Biochemist: What is the target, and where does the binder sit on it?

Structural biologist: It is a DUF732 domain-containing protein from Nocardiaceae, possibly just one domain of it. The site is largely helical, taking in A56, L59, Y60 and the stretch from E80 to F91, with loop residues such as D21, R23 and M53. The structures are models, and every effect on binding is predicted from them, not measured.

Biochemist: The binder is a nanobody, numbered sequentially along its chain, with no antibody scheme.

The target sequence is: MTTVPPPAPLPPAPPAAGGIDSRSPDRIVADSGERGQRYLAALRVAGIPPTGMDAAEVLYAQGTCEALARGDARSSVLAEFDSVGTAYAQFLPMPADRIAEIYVSTAERTYC

The starting nanobody is: EVQLVESGGGLVQAGGSLRLSCVASGIISRLPYMAWYRQPPGNERDWVATIALRVTNYADSVKGRFTVSRDNAKNTLYLQMNSLEPEDTATYYCWDGFFQIWGQGTLVTVSS

Here is the predicted structure of the unmutated complex.
């Protein structure tokens, strides 16, 4: 794959400089508190690098916990992470299904 | 290479509706973290809405009027804009958080 995209995420200029709403990505991370910080740290320990997508990752945990709480099958929750797993597997030395499992199990342990 | 192309902008009367589309090309699976931003004339780019997997968030100014959604089969992110106001006049941009890529924008003009 000689045309592998740049490592994600690239550090471009912040989205919407100067006009960012209070629920911007940075606000989402801040509002998650200690629970969010433990979740993010646990992701790094499990092998998911700090890629500048903290807001997305906190939102992933929120969605996982909500789905499990309403009784969705865990296999259905894992399937939601197929796109995340596939995208990261291009850059990390681990399979996409392992990446999906890390996101779900870490949320179960630290965020839910 | 991933590209985002917005469409659906135009001139609409206050109280009207528009549906914006953002087609992602160069990717096989859906992008897990995307957003809509807008830049009103003479102003900074403002965050409008985010979708992270199934979790959606909206700026206060658009809550209840705008809905973000996606069609995985078409690799398309949508912004349904209802009850449009002249203050919604802006160039609307699609953004991808994984590759941190912006679309070129689509202009929405809301006449009074």
């Amino acid at each position: 794959m000689t045309t592998v995209p740049p490592p994600a995420p690239l550090p471009p200029a912040p989205p919407a400089a100067g006009g960012i709403d209070s629920r911007s990505p940075d606000r989402i991370v801040a509002d998650s508190g200690e629970r969010g910080q433990r979740y993010l740290a646990a992701l790094r320990v499990a092998g998911i690098p700090p890629t500048g997508m903290d807001a997305a990752e906190v939102l992933y945990a929120q969605g996982t916990c909500e789905a499990l709480a309403r009784g969705d099958a865990r296999s259905s929750v894992l399937a939601e992470f197929d796109s995340v797993g596939t995208a990261y597997a291009q850059f990390l030395p681990m399979p996409a299904d392992r990446i999906a499992e890390i996101y779900v199990s870490t949320a179960e342990r630290t965020y839910c | 290479e991933v590209q985002l192309v917005e469409s659906g902008g135009g001139l609409v009367q206050a109280g009207g509706s528009l549906r914006l589309s953002c087609v992602a090309s160069g990717i096989i699976s859906r992008l897990p973290y995307m957003a809509w931003y807008r830049q009103p004339p003479g102003n900074e780019r403002d965050w409008v809405a985010t979708i992270a997997l199934r979790v959606t968030n909206y700026a206060d100014s658009v809550k209840g009027r705008f809905t973000v959604s996606r069609d995985n089969a078409k690799n398309t992110l949508y912004l349904q804009m209802n009850s449009l106001e002249p203050e919604d006049t802006a160039t609307y941009y699609c953004w991808d958080g994984f590759f941190q890529i912006w679309g070129q924008g689509t202009l929405v003009t809301v006449s009074s």

I'll call the best design at any point the parent. The first step makes the replacements Y58F in CDR2 and F99S in CDR3. What happens?

Structural biologist: The pair comes out far ahead in the prediction and becomes the parent. Neither old residue has a stable contact with the target. Afterwards, F58 only grazes the target's R23, and S99 still has no partner. The pose shifts, and the binder's P32 gains a backbone hydrogen bond to the target's Y60 and packing against S83. The benefit may come from that repositioning, but I can't assign it to either replacement.

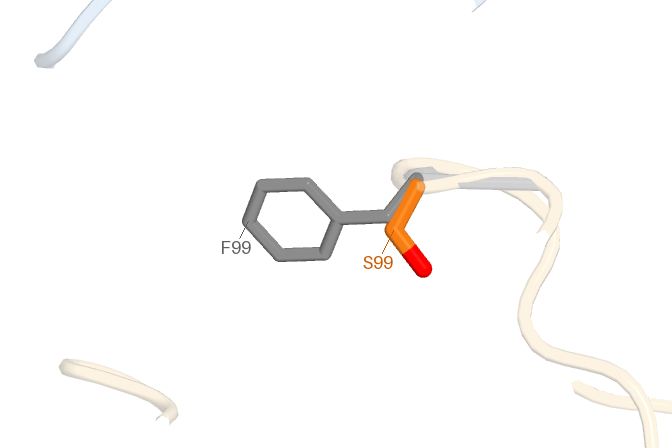
F99S, with the old binder laid onto the new pose, shows the old side chain in gray and the new in orange; target residues, blue in these close-ups, are too distant to appear. Only one of the repeated predictions is pictured each time, with dashes for its possible hydrogen bonds; a bond that most other predictions lack is treated as absent in the text.

Biochemist: What does Y33T do in CDR1?

Structural biologist: Predicted affinity decreases sharply. The parent's Y33 lies against the target's M53 and A56, whereas with threonine the nanobody cannot be placed reliably. A short, polar side chain probably can't cover that nonpolar patch as a ring does. Y33 stays.

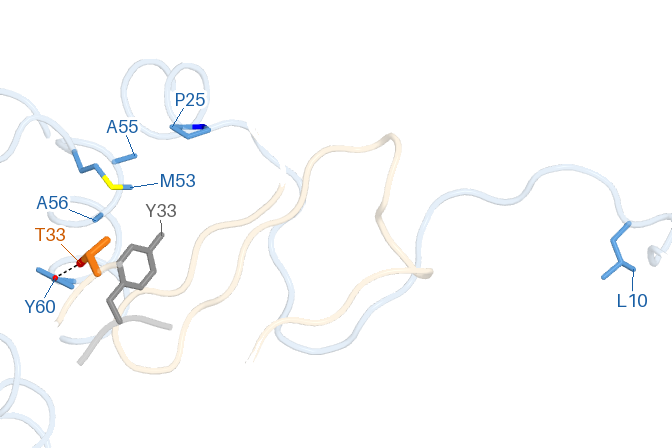
Y33T is shown with target residues including M53, A55, A56 and Y60.

Biochemist: And P32I in CDR1 together with R54S in CDR2?

Structural biologist: They outperform the parent in silico, and both are carried forward. P32 packs against the target's S83, V84 and A87. In a shifted pose, isoleucine trades A87 for M53 and Y88 and keeps the backbone hydrogen bond to Y60. Serine at 54 gives up arginine's salt bridge to the target's E80, now only brushing it, but also removes a positive charge from beside the target's R70. The binder's R30 gains packing on S83 and A87, and its I28 a backbone hydrogen bond to Q90. Better nonpolar coverage and less repulsion could both contribute.

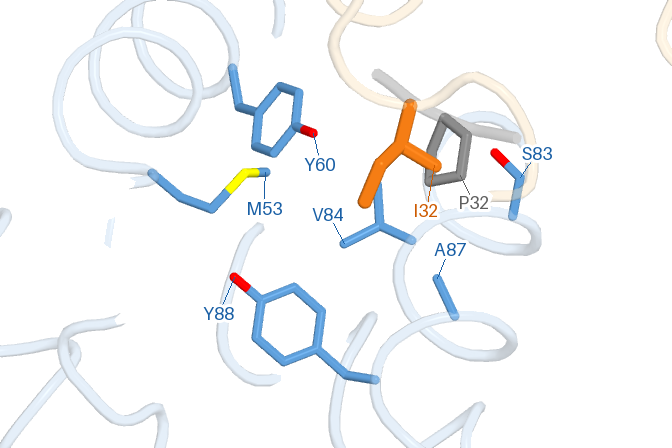
P32I is shown with the target's M53, Y60, S83, V84, A87 and Y88.

Biochemist: How about N57V, in CDR2?

Structural biologist: It is computed to be favorable and joins the parent. Asparagine rests against the target's R23, while valine packs against the target's I28 and L59. A small hydrophobic side chain seems to suit those aliphatic neighbors, enough to outweigh losing the backbone hydrogen bond to Q90.

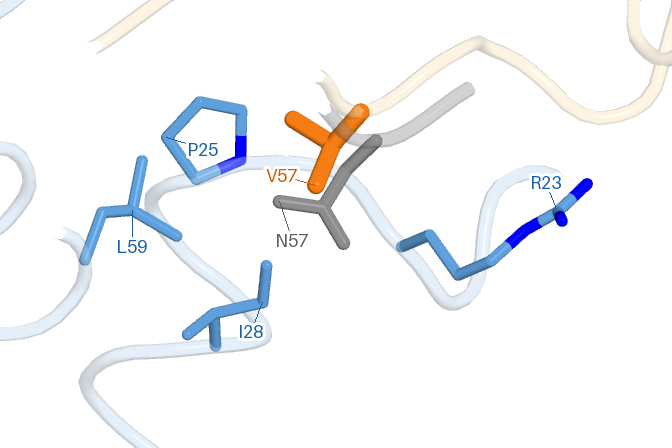
N57V is shown with the target's R23, P25, I28 and L59.

Biochemist: What comes of Y33F with Q100R in CDR3?

Structural biologist: The variant scores level with the parent, so neither replacement is kept. The pose shifts, but phenylalanine covers the target's M53 and A56 just as tyrosine does, suggesting that the ring matters more than the hydroxyl. Q100 has no lasting contact in this parent, and arginine only skims the target's T51 and G52.

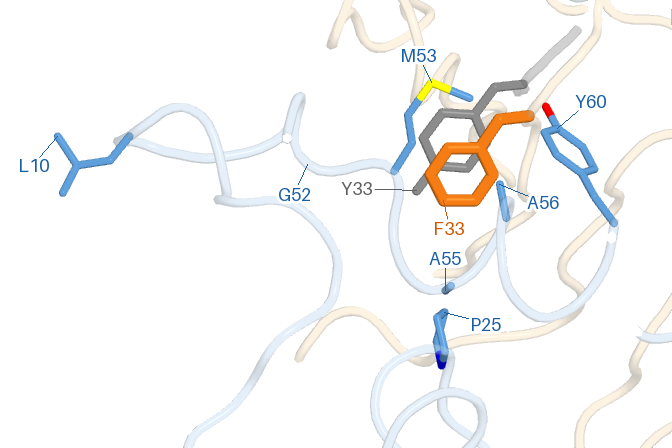
Y33F is shown with target residues including G52, M53, A56 and Y60.

Biochemist: Take Y33I combined with L53W in CDR2.

Structural biologist: That falls far behind in the prediction, with no trustworthy pose. In the parent, Y33 covers the target's M53 and A56, and the binder's L53 nestles against the target's Y60, F81 and V84. Isoleucine removes a ring from one contact, while tryptophan adds bulk at the other. Either could be responsible, and both are dropped.

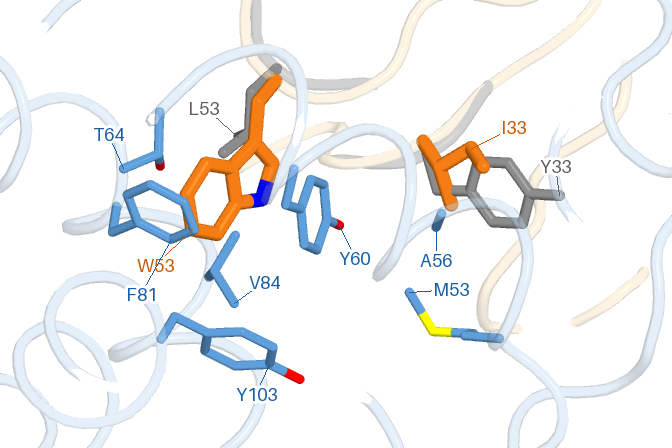
L53W and Y33I, laid onto the earlier design's pose, are shown with target residues including M53, A56, Y60, F81 and V84.

Biochemist: What about I32L, which swaps one isomer for another?

Structural biologist: It underperforms in silico, so I32 remains. Leucine keeps the backbone hydrogen bond to the target's Y60 and the packing on S83 and V84, but misses M53. The pose shifts too, separating the binder's R30 from A87, and its framework W47 from D21 and R23. Since both side chains are hydrophobic, I infer that the position of the branch affects how the nanobody settles.

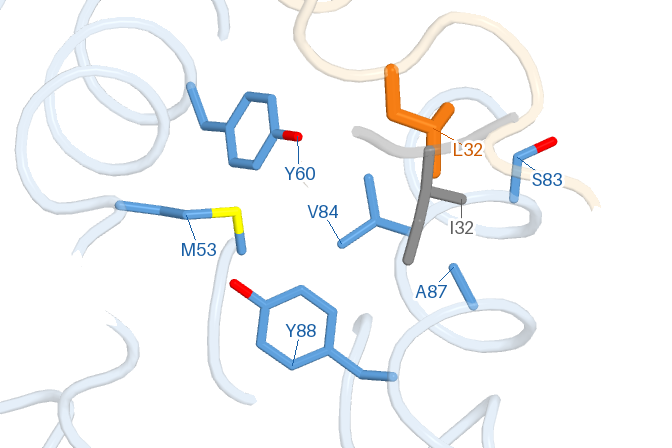
I32L is shown with target residues including M53, Y60, S83 and V84.

Biochemist: F58Y and S99F restore the starting residues. How does that step fare?

Structural biologist: Predicted affinity increases, making this the new parent. F58 grazes the target's D21 and R23, Y58 grazes only R23, and neither residue at 99 holds a contact. Those contacts don't explain the gain. The opposite exchange was strongly favored earlier, so the effect may depend on the replacements made since at 32, 54 and 57.

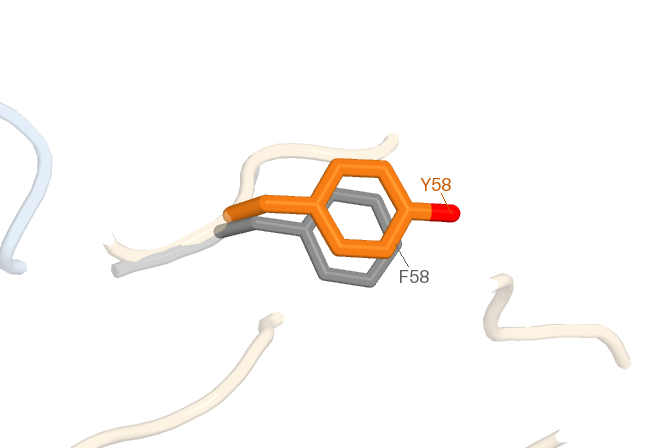
F58Y is shown with no target residue near enough to be drawn.

Biochemist: And Y58N on that parent?

Structural biologist: It is computed to be about neutral, and Y58 stays. Tyrosine lightly touches the target's R23, and asparagine does likewise with D21 and R23. This position on the rim apparently has little need of a ring.

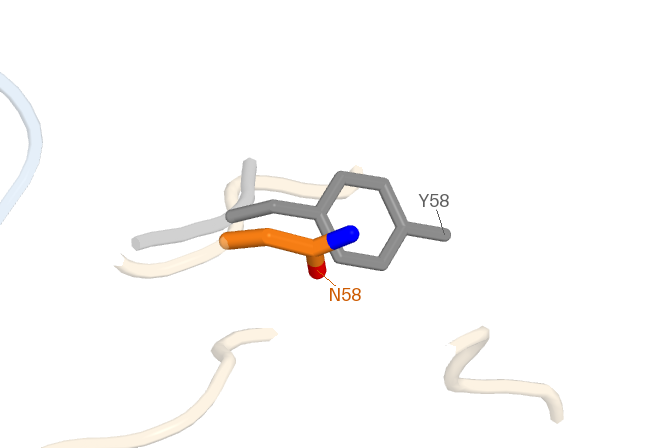
Y58N is shown with no target residue within drawing range.

Biochemist: What is the effect of S54G with F98I in CDR3?

Structural biologist: The pair scores far below the parent and is discarded. S54 by now forms a hydrogen bond to the target's E80, which glycine cannot supply. F98 spans the target's M53, A87, Y88 and F91, while isoleucine reaches only M53 and Y88. As the pose shifts, the binder's R30 leaves A87 and its I32 loses the backbone hydrogen bond to Y60. The missing hydroxyl and the missing ring are both plausible causes.

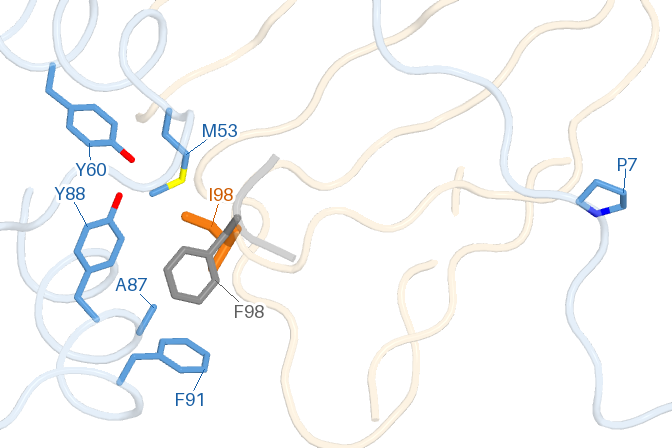
F98I is shown with target residues including M53, A87, Y88 and F91.

Biochemist: Suppose the replacements are A59S in CDR2 and F98V.

Structural biologist: They come out behind in the prediction, leaving the parent as it is. The binder's A59 just brushes the target's D21, and serine makes no consistent contact. Valine at 98 only skims M53, Y88 and F91, where phenylalanine packs properly. The shifted pose again loses the R30 contact and the I32 hydrogen bond, and the binder's A52 leaves the target's A56. The recurring losses suggest that F98 steadies the whole interface, although it isn't changed alone.

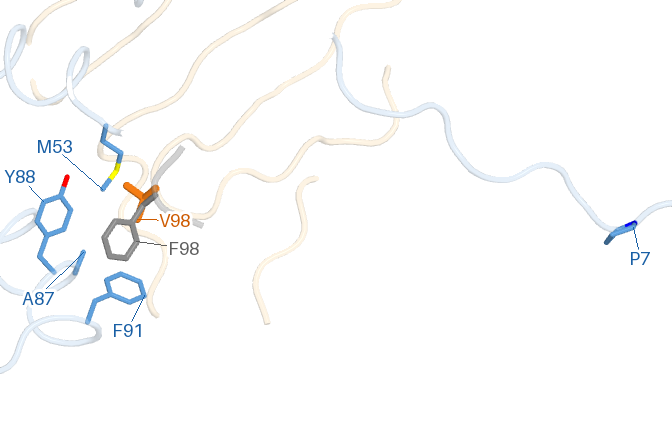
F98V is shown with the target's P7, M53, A87, Y88 and F91.

Biochemist: How do T50F and V57I, both in CDR2, compare?

Structural biologist: They are computed to be strongly unfavorable, and neither is retained. T50 lightly touches the target's P25 and L59, while phenylalanine packs on P25. Isoleucine at 57 keeps the target's I28 but exchanges L59 for R23. The pose shifts, and the binder's D60 meets the target's D21 as W47 loses it. Added bulk may be pushing this face away from L59, though either replacement could do that.

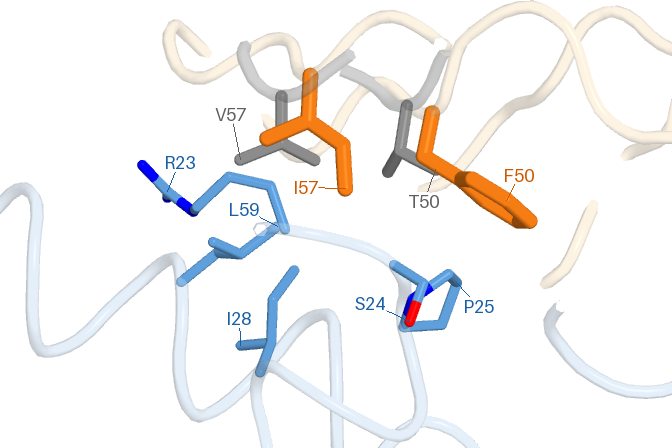
V57I and T50F are shown with the target's R23, S24, P25, I28 and L59.

Biochemist: What about L53F with A59V?

Structural biologist: Predicted affinity decreases steeply, so the parent stands. No dependable pose emerges, leaving nothing to compare with leucine's packing on the target's Y60, F81 and V84, or alanine's light touch on D21. A rigid ring may fit poorly in leucine's place, but valine's share is unknown.

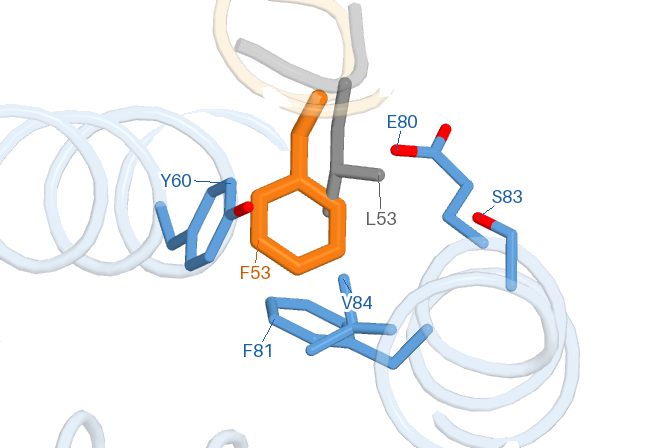
L53F, laid onto the earlier design's pose, is shown with target residues including Y60, F81 and V84.

Biochemist: And L53W paired with G97V in CDR3?

Structural biologist: That variant underperforms badly in silico and is set aside. The nanobody adopts a different pose, with tryptophan against the target's P25, I28 and A55, away from leucine's partners Y60, F81 and V84. Position 97 only grazes the target's M53, whether glycine or valine. Tryptophan may be too large for the original spot, though losing glycine could also reshape CDR3.

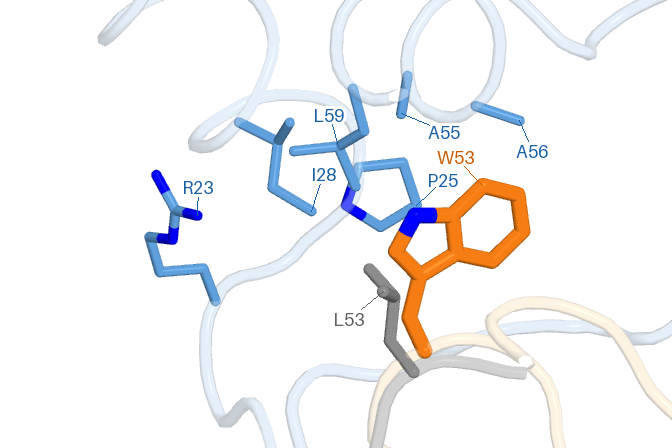
L53W, with the old binder laid onto the new pose, is shown with target residues including P25, I28 and A55.

Biochemist: What does Y33V give on its own?

Structural biologist: It scores far below the parent, which keeps Y33. The packing against the target's M53 and A56 gives way to an uncertain placement. Valine is nonpolar, so threonine's polarity probably wasn't the whole problem. The patch seems to need an aromatic ring's reach and flat face.

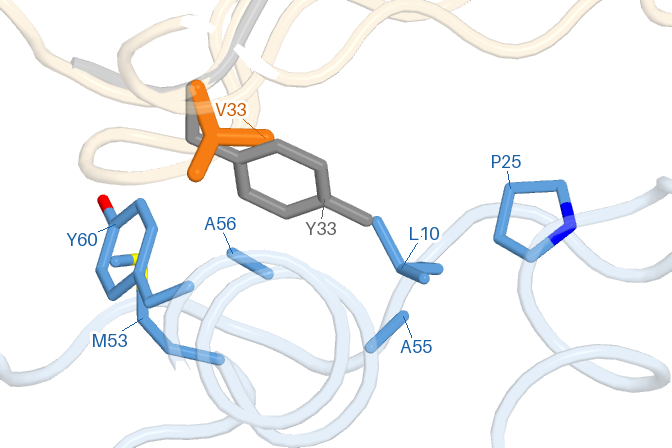
Y33V, laid onto the earlier design's pose, is shown with target residues including M53, A56 and Y60.

Biochemist: How does F99P fare?

Structural biologist: It comes out far behind in the prediction and isn't kept. Neither side chain has a persistent target contact, but the pose shifts and the binder's A52 loses the target's A56. The contacts explain little here. Since serine and phenylalanine both appear in parents, proline's constrained backbone may be distorting CDR3 beside F98.

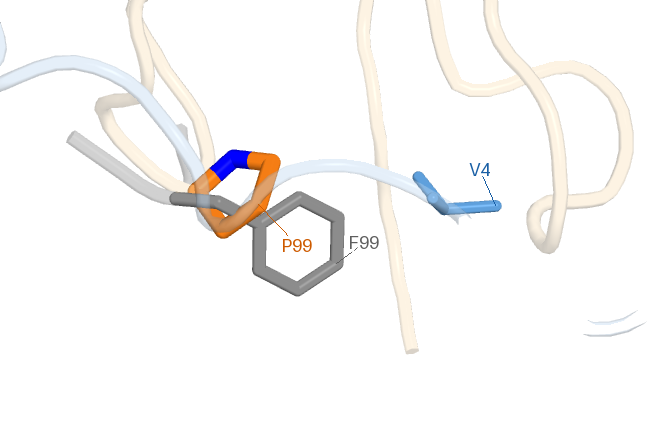
F99P is shown with the target's V4.

Biochemist: And Y33T together with Y58T?

Structural biologist: The combination is computed to be highly unfavorable, with no reliable pose, and is dropped. It removes the ring that covers the target's M53 and A56, along with one that merely brushes R23. Y33T alone had a similar effect on an earlier parent, so it is the likelier cause.

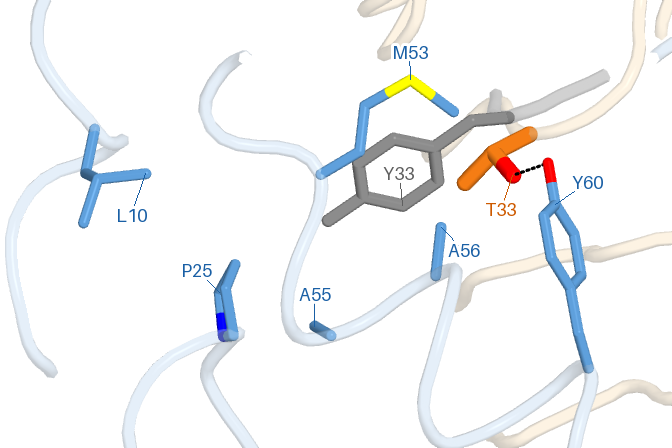
Y33T is shown with target residues including P25, M53, A56 and Y60.

Biochemist: Which design is best overall?

Structural biologist: The one carrying P32I, R54S and N57V, with Y58 and F99 restored. It comes out far ahead of the start in the prediction, and its interface is modelled with confidence.

Its sequence is: EVQLVESGGGLVQAGGSLRLSCVASGIISRLIYMAWYRQPPGNERDWVATIALSVTVYADSVKGRFTVSRDNAKNTLYLQMNSLEPEDTATYYCWDGFFQIWGQGTLVTVSS

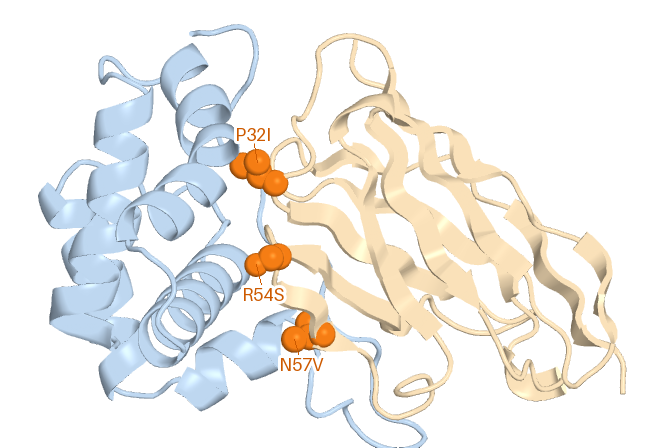
The whole final complex is shown with the target in pale blue, the binder in pale orange and side chains that differ from the start as orange spheres.

Biochemist: So what does this target want from a binder?

Structural biologist: The predictions favor closely fitted nonpolar side chains. The clearest need is an aromatic ring at binder position 33, over the target's M53 and A56. They favor isoleucine over leucine at 32, against the target's S83 and V84 with a backbone hydrogen bond to Y60, and valine at 57, against the target's I28 and L59.

On evidence from paired replacements, they also favor phenylalanine at 98 for the target's M53, A87, Y88 and F91, leucine at 53 for its Y60, F81 and V84, and serine at 54 for its E80. The binder's R30, W47, A52 and V55 add packing but are never varied, while position 58 accepts a smaller polar residue.

The predictions weigh against short or branched side chains at 33 and proline at 99, and, less certainly, against shrinking 98, putting rings at 53, or enlarging 50 and 57 together.